Student: A phenylalanine on a strand, flanked by hydrophobic helix faces, stands out in this site on a bacterial polymerase beta nucleotidyltransferase domain-containing protein. The binder is a nanobody, numbered sequentially along its chain.

Target: MAYTQDKAIELAKSFLKQSSNRHSIQAAYLFGSYARGTQKSYSDIDIAVVLGKLAQIKRYYEETLEIFHEAQEYNSLLEILCFREDEFERDGEGIISKIKKEGVKIEL

Starting nanobody: QLQLVESGGGLVQAGGSMRLSCAASRNIFLFTVGWHRQAPGKQRELVAKILQRLTDYADSVKGRFTISRDNTKNTVYLQMNSLKVEDTAVYYCAAGLYLGEPEYWGQGTQVTVSS

Tutor: That is target Phe83. Every structure and outcome we discuss is a computed prediction, with no assay behind it. Each step alters the template, meaning the best design so far.

Student: How does Q52K+L99M affect the favourability of binding?

Tutor: It is predicted to fall sharply. In the template, binder Gln52 in CDR2 rests on target Leu81, while binder Leu99 in CDR3 nestles among target Phe83, Glu87, Glu93, Ile95 and Ile96. The variant cannot be placed reliably. Flexible methionine may fill that pocket less well, but the new lysine could also be responsible.

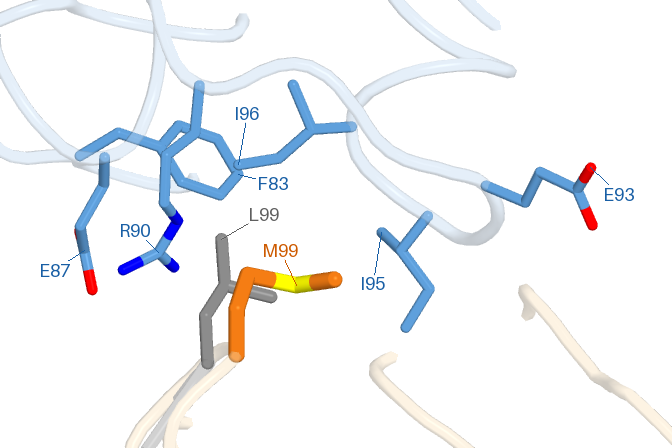
L99M beside target Phe83, Ile95 and Ile96, with the old side chain gray, the new one orange and target residues blue. Throughout, dashed lines are the polar contacts of just the one model drawn; the discussion ignores those that don't recur across predictions.

Student: Evaluate the effect of F29M+D56Q+Y98V on affinity.

Tutor: Predicted affinity decreases greatly, and no dependable complex emerges. Binder Phe29 in CDR1 covers target Leu65 and Phe68, and binder Asp56 meets target Gly94. Binder Tyr98 lies against target Thr64, Cys82 and Phe83, hydrogen bonding to the Cys82 backbone. Valine's side chain cannot make that bond, though the cause is not isolated.

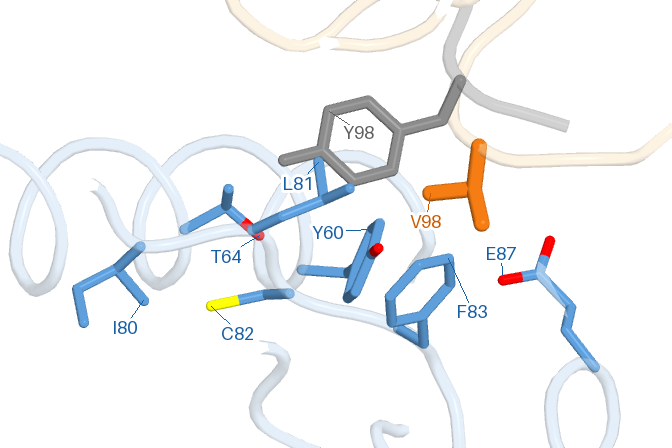
Y98V with target Thr64, Cys82 and Phe83.

Student: Is L30F+R53K+L99N a gain-of-affinity combination?

Tutor: No, it reduces modelled affinity and leaves the binding geometry uncertain. Binder Leu30 touches target Leu65, and binder Arg53 forms salt bridges with target Asp44 and Glu79. Lysine keeps the charge, but phenylalanine adds bulk, and polar asparagine probably suits the pocket around binder Leu99 poorly.

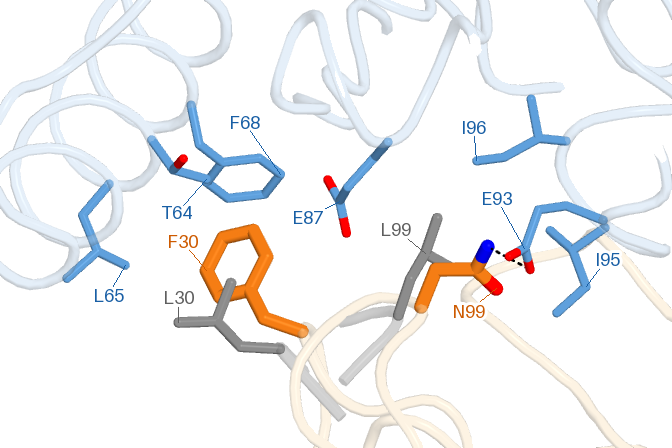
L99N and L30F with target Leu65, Phe68, Ile95 and Ile96.

Student: Judge Q52R+Y98T: does binding drop?

Tutor: No, predicted binding climbs greatly, and this becomes the template. Binder Arg52 keeps glutamine's contact with target Leu81, adding a salt bridge to target Glu79 and a hydrogen bond to the target Ile80 backbone. Binder Thr98 gives up tyrosine's contacts and only grazes target Ile57, Arg84 and Glu87. Binder Leu51 now reaches target Leu81 too. The new bonds, the removal of a bulky ring, or both may help.

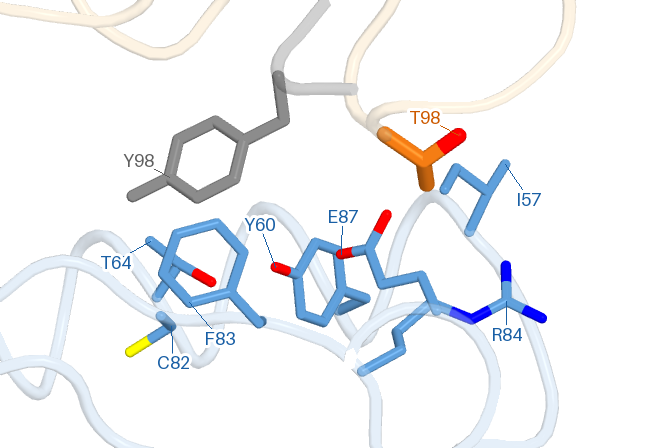
Y98T with target Ile57, Cys82, Arg84 and Glu87.

Student: What does F29L+R52M+L97P do to the favourability of binding?

Tutor: It goes up in the prediction, so these substitutions join the template. Binder Met52 trades arginine's polar bonds for packing on target Phe68, while retaining target Leu81. Binder Leu29 still meets target Phe68, and binder Pro97 still meets target Ile57 and Tyr61. Binder Leu30 gains target Phe68, and binder Phe31 gains target Tyr61. A fuller hydrophobic cluster or a loop stiffened by proline could explain it.

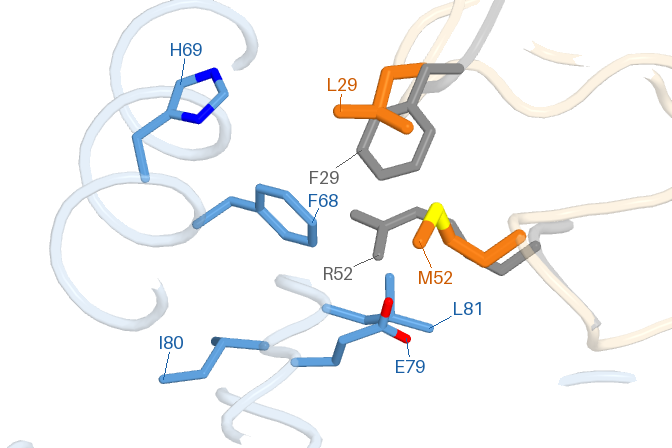
R52M and F29L with target Phe68, Glu79 and Leu81.

Student: What is the effect of L30E+F31D+G100K on affinity?

Tutor: Computed affinity decreases steeply, with no credible arrangement for the pair. Binder Leu30 lies across target Tyr61, Thr64, Leu65 and Phe68, binder Phe31 leans on that tyrosine, and binder Gly100 skims target Glu87. Burying carboxylates against this largely nonpolar helix would probably be costly.

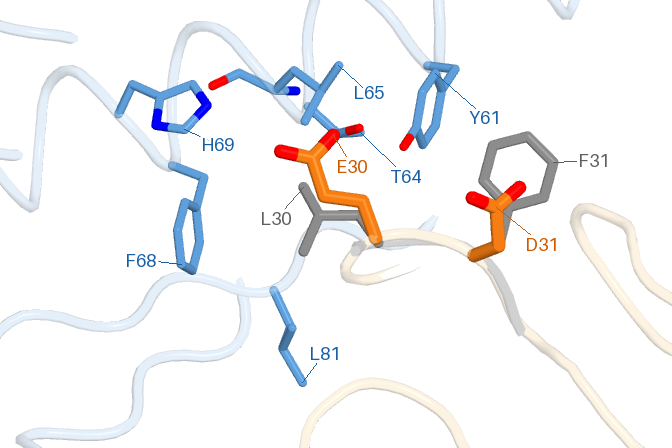
L30E and F31D laid onto the template's pose, near target Tyr61, Leu65 and Phe68.

Student: Does L54F+P97M+E103R gain affinity?

Tutor: No, expected affinity is much lower. Binder Leu54 contacts target Phe31, Ile95 and Ile99, whereas phenylalanine exchanges the last for target Lys98. Binder Met97 leaves target Ile57 and lies on target Tyr60, Tyr61 and Thor64. Binder Arg103 loses glutamate's faint touch on target Ile57. Binder Leu51 also parts from target Phe83, so the larger side chains may shift the fit, despite new hydrogen bonds from CDR3.

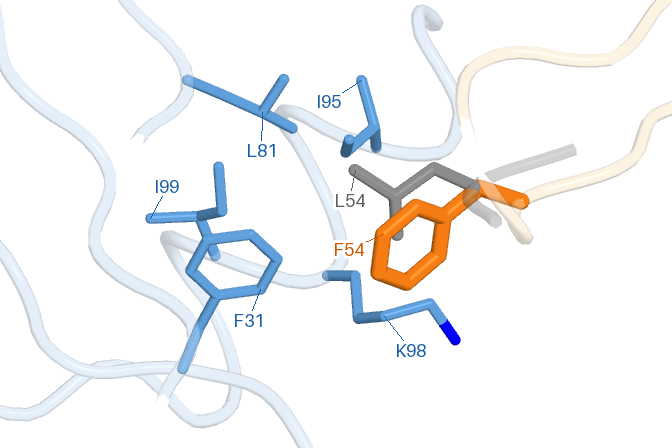
L54F with target Phe31, Ile95, Lys98 and Ile99.

Student: Does binding drop with F31Y+L54M+D56R?

Tutor: Yes, it is predicted to drop heavily, and the new contacts are unresolved. The substitutions alter the side chains facing target Tyr61, Ile95 and Gly94, respectively. Losing leucine's branched shape or reversing aspartate's charge might be to blame.

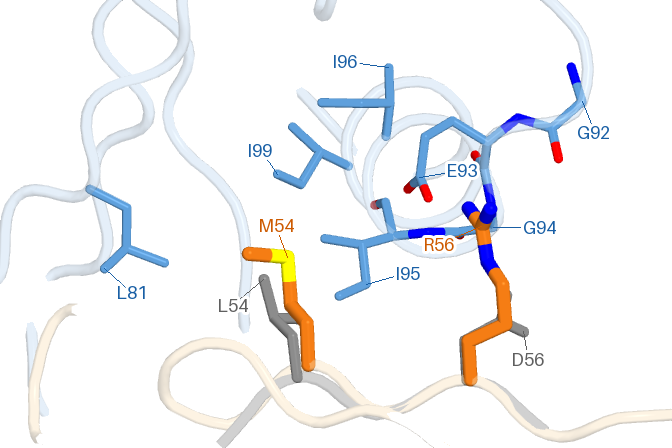
L54M and D56R laid onto the template's pose, near target Gly94, Ile95 and Ile99.

Student: How does the favourability of binding respond to L51V+R53Y?

Tutor: It goes far down in the model, which settles on no pose. Binder Leu51 sits on target Leu81 and Phe83, and binder Arg53 pairs with target Asp44, Asp46 and Glu79. Valine has less reach and tyrosine has no positive charge, so both plausibly hurt.

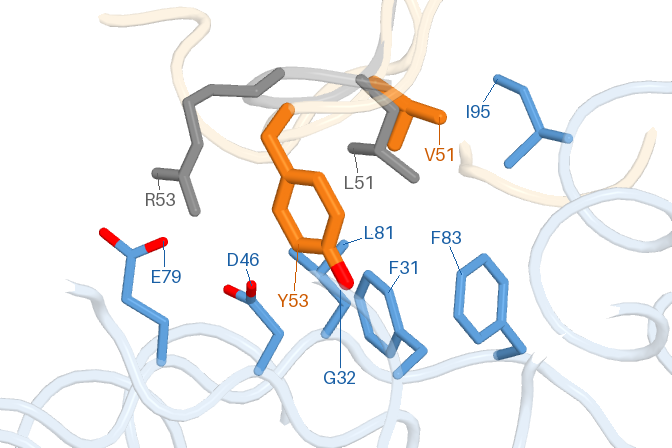
R53Y and L51V laid onto the template's pose, near target Asp46, Glu79, Leu81 and Phe83.

Student: Evaluate L30V+D56N.

Tutor: Predicted affinity decreases greatly, without a trustworthy structure. Both substitutions look mild, yet valine may be too short to span target Tyr61 to Phe68 as binder Leu30 does. The contact of binder Asp56 with target Gly94 does not explain why its charge would matter.

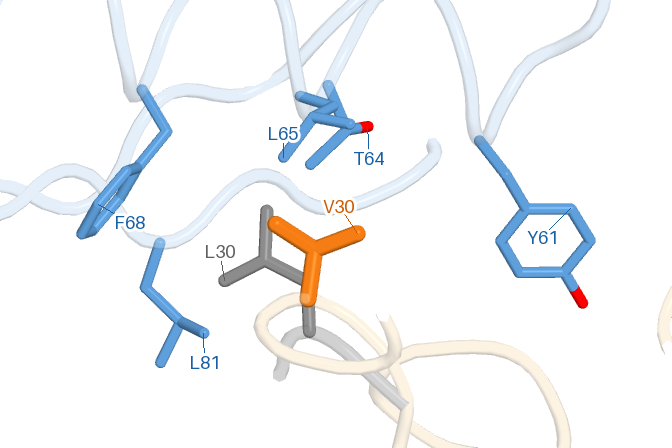
L30V with target Tyr61, Thr64, Leu65 and Phe68.

Student: Is T98Y+L99Y a gain-of-affinity pair?

Tutor: No, it cuts computed affinity severely, and placement is uncertain. In the template, binder Thr98 rests on target Tyr60, while binder Leu99 fills the pocket by target Phe83. Adjacent tyrosines may be too bulky here.

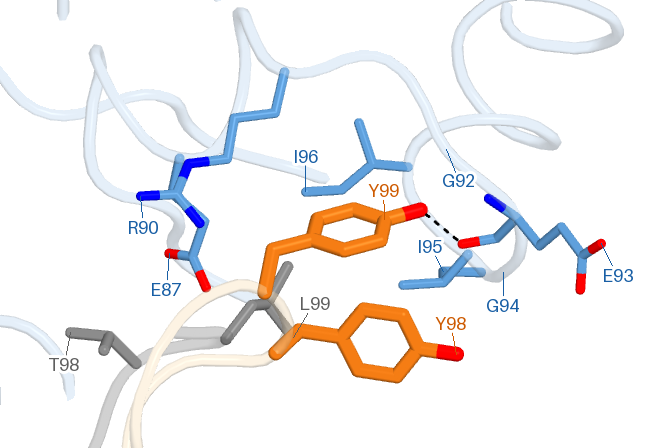
L99Y and T98Y with target Glu87, Glu93, Ile95 and Ile96.

Student: Judge N27Y+L30H+R53N: does binding drop?

Tutor: Yes, by a wide margin in the prediction, which gives no clear complex. Binder Asn27 only brushes target Tyr61. Likelier causes are polar histidine replacing binder Leu30 on the target helix, and neutral asparagine replacing binder Arg53 at the acidic patch.

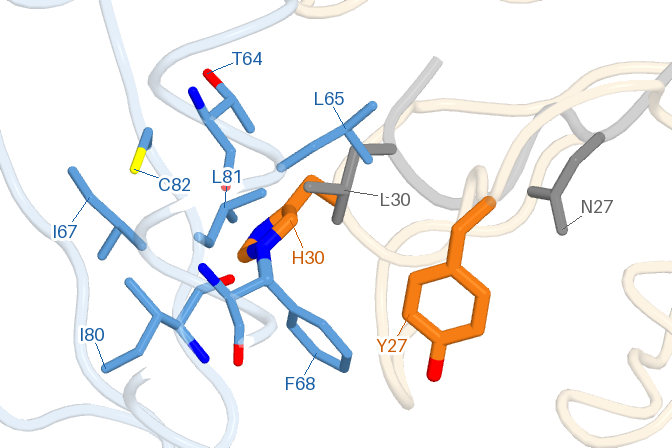
L30H and N27Y with target Thr64, Leu65 and Phe68.

Student: How is the favourability of binding affected by L51W+D56H?

Tutor: It is computed to fall a long way, with no reliable docking. Tryptophan may not fit where binder Leu51 meets target Leu81 and Phe83, while histidine puts a ring in place of the aspartate against target Gly94.

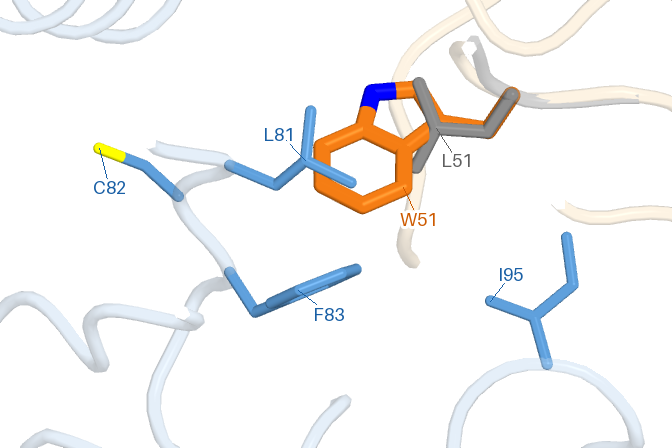
L51W laid onto the template's pose, near target Leu81, Phe83 and Ile95.

Student: Assess the effect of M52Q+T98N on affinity.

Tutor: Modelled affinity decreases. Binder Gln52 keeps target Leu81 and hydrogen bonds to target Glu79, but loses target Phe68. Binder Asn98 stays on target Tyr60, adding hydrogen bonds to it and to the target Cys82 backbone. Binder Leu30 loses target Tyr61. The added bonds apparently fail to repay the lost packing and the cost of shedding water.

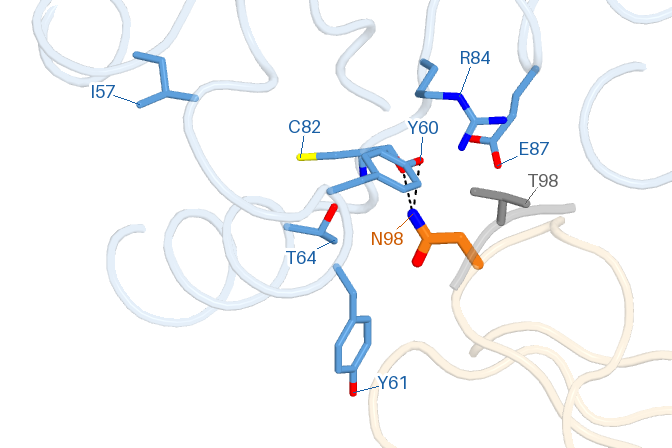
T98N with target Tyr60, Thr64 and Cys82.

Student: Does L30V+L51M+E103A improve affinity?

Tutor: No, it greatly reduces predicted affinity, leaving the interface undefined. Binder Glu103 hardly reaches target Ile57, so suspicion falls more on replacing the binder leucines that cover the target's helix and its strand at Leu81 and Phe83.

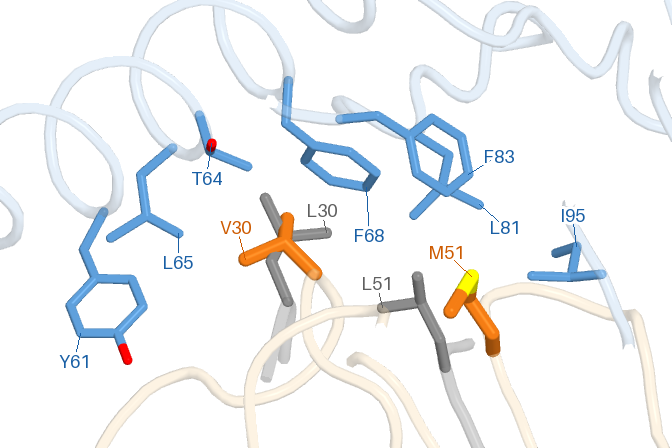
L30V and L51M with target Leu65, Phe68, Leu81 and Phe83.

Student: Does binding drop for M52Q+T98Y?

Tutor: Yes, expected binding drops steeply, and no pose is convincing. Binder Met52, on target Phe68 and Leu81, and binder Thr98, on target Tyr60, revert to their starting residues. M52Q+T98N fares less badly, suggesting that tyrosine suits this template less than a small side chain does.

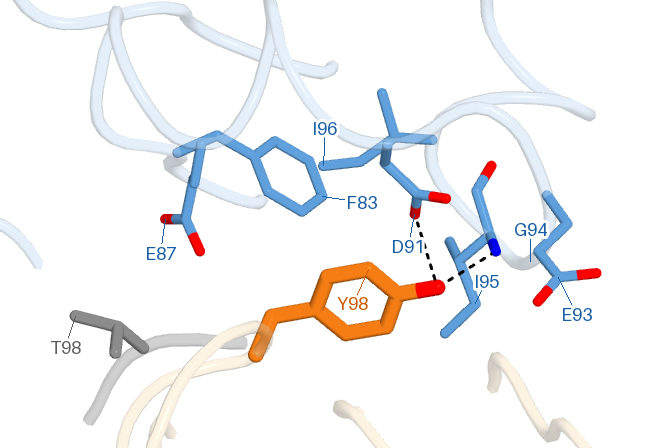
T98Y with target Phe83, Glu87 and Ile95.

Student: What happens to the favourability of binding with F31Y+M52R+E103R?

Tutor: It goes down sharply in the prediction, with no secure placement. The replaced residues meet target Tyr61, Phe68 and Leu81, and faintly Ile57. Binder Arg52 belongs to an earlier template, so the cause may be its new surroundings or the other substitutions. The contacts cannot settle it.

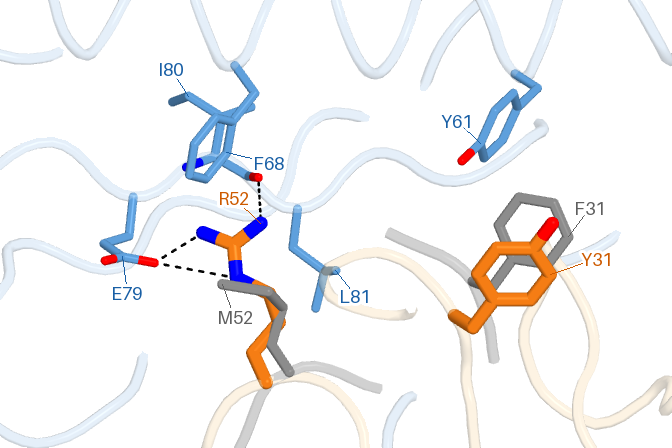
M52R and F31Y with target Tyr61, Phe68, Glu79 and Leu81.

Student: Evaluate T55Q+P97I+G100A.

Tutor: Computed affinity decreases. The backbone of binder Thr55 hydrogen bonds to target Lys98, which glutamine merely grazes. Binder Ile97 keeps proline's contacts with target Ile57 and Tyr61, while binder Ala100 loses glycine's light touch on target Glu87. Binder Thr98 also leaves target Tyr60, hinting at an altered CDR3 shape.

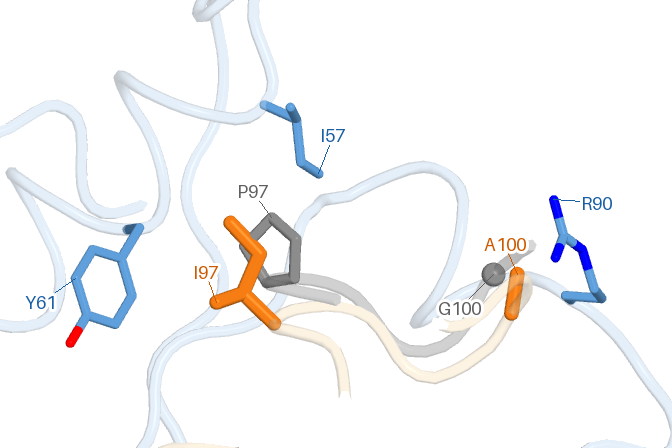
P97I and G100A with target Ile57, Tyr61 and Arg90.

Student: Is P97F+T98Y+L99P a gain in affinity?

Tutor: No, predicted affinity is far lower, and the bound structure is uncertain. Large rings replace the compact residues facing target Ile57, Tyr60 and Tyr61. Proline probably cannot fill the pocket of binder Leu99, and may disturb its backbone hydrogen bond to target Glu87.

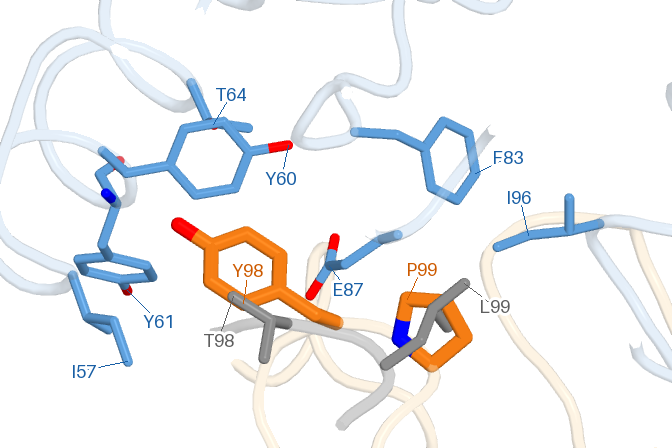
L99P and T98Y with target Tyr60, Phe83, Glu87 and Ile96.

Student: Which design ranks best overall?

Tutor: The one carrying F29L+Q52M+L97P+Y98T, which is predicted to bind far better than the start.

Its sequence: QLQLVESGGGLVQAGGSMRLSCAASRNILLFTVGWHRQAPGKQRELVAKILMRLTDYADSVKGRFTISRDNTKNTVYLQMNSLKVEDTAVYYCAAGPTLGEPEYWGQGTQVTVSS

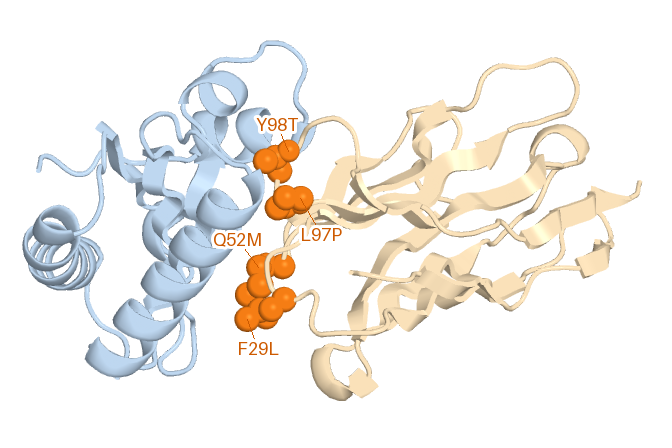
The whole final complex, with the target pale blue, the binder pale orange and side chains that differ from the start as orange spheres.

Student: What does this target want from a binder?

Tutor: The predictions favor closely fitted hydrophobic side chains bordered by positive charges, although grouped substitutions make each position's role an inference. Binder Leu29, Leu30 and Phe31 cover the target helix from Tyr61 to Phe68, and binder Met52 links that helix to target Leu81. Binder Leu51, Leu54 and Leu99 cover the surface around target Phe83 and Ile95. Binder Arg53 answers target Asp44, Asp46 and Glu79, while binder Lys49 pairs with target Glu93.

They also favor compact Pro97 and Thr98 in the binder's CDR3, and keeping binder Asp56. They disfavor variants that resize the binder's leucines at 30, 51, 54 and 99 or make them polar, replace its Arg53, crowd CDR3 with aromatic rings, or trade the packing on target Phe68 for extra hydrogen bonds.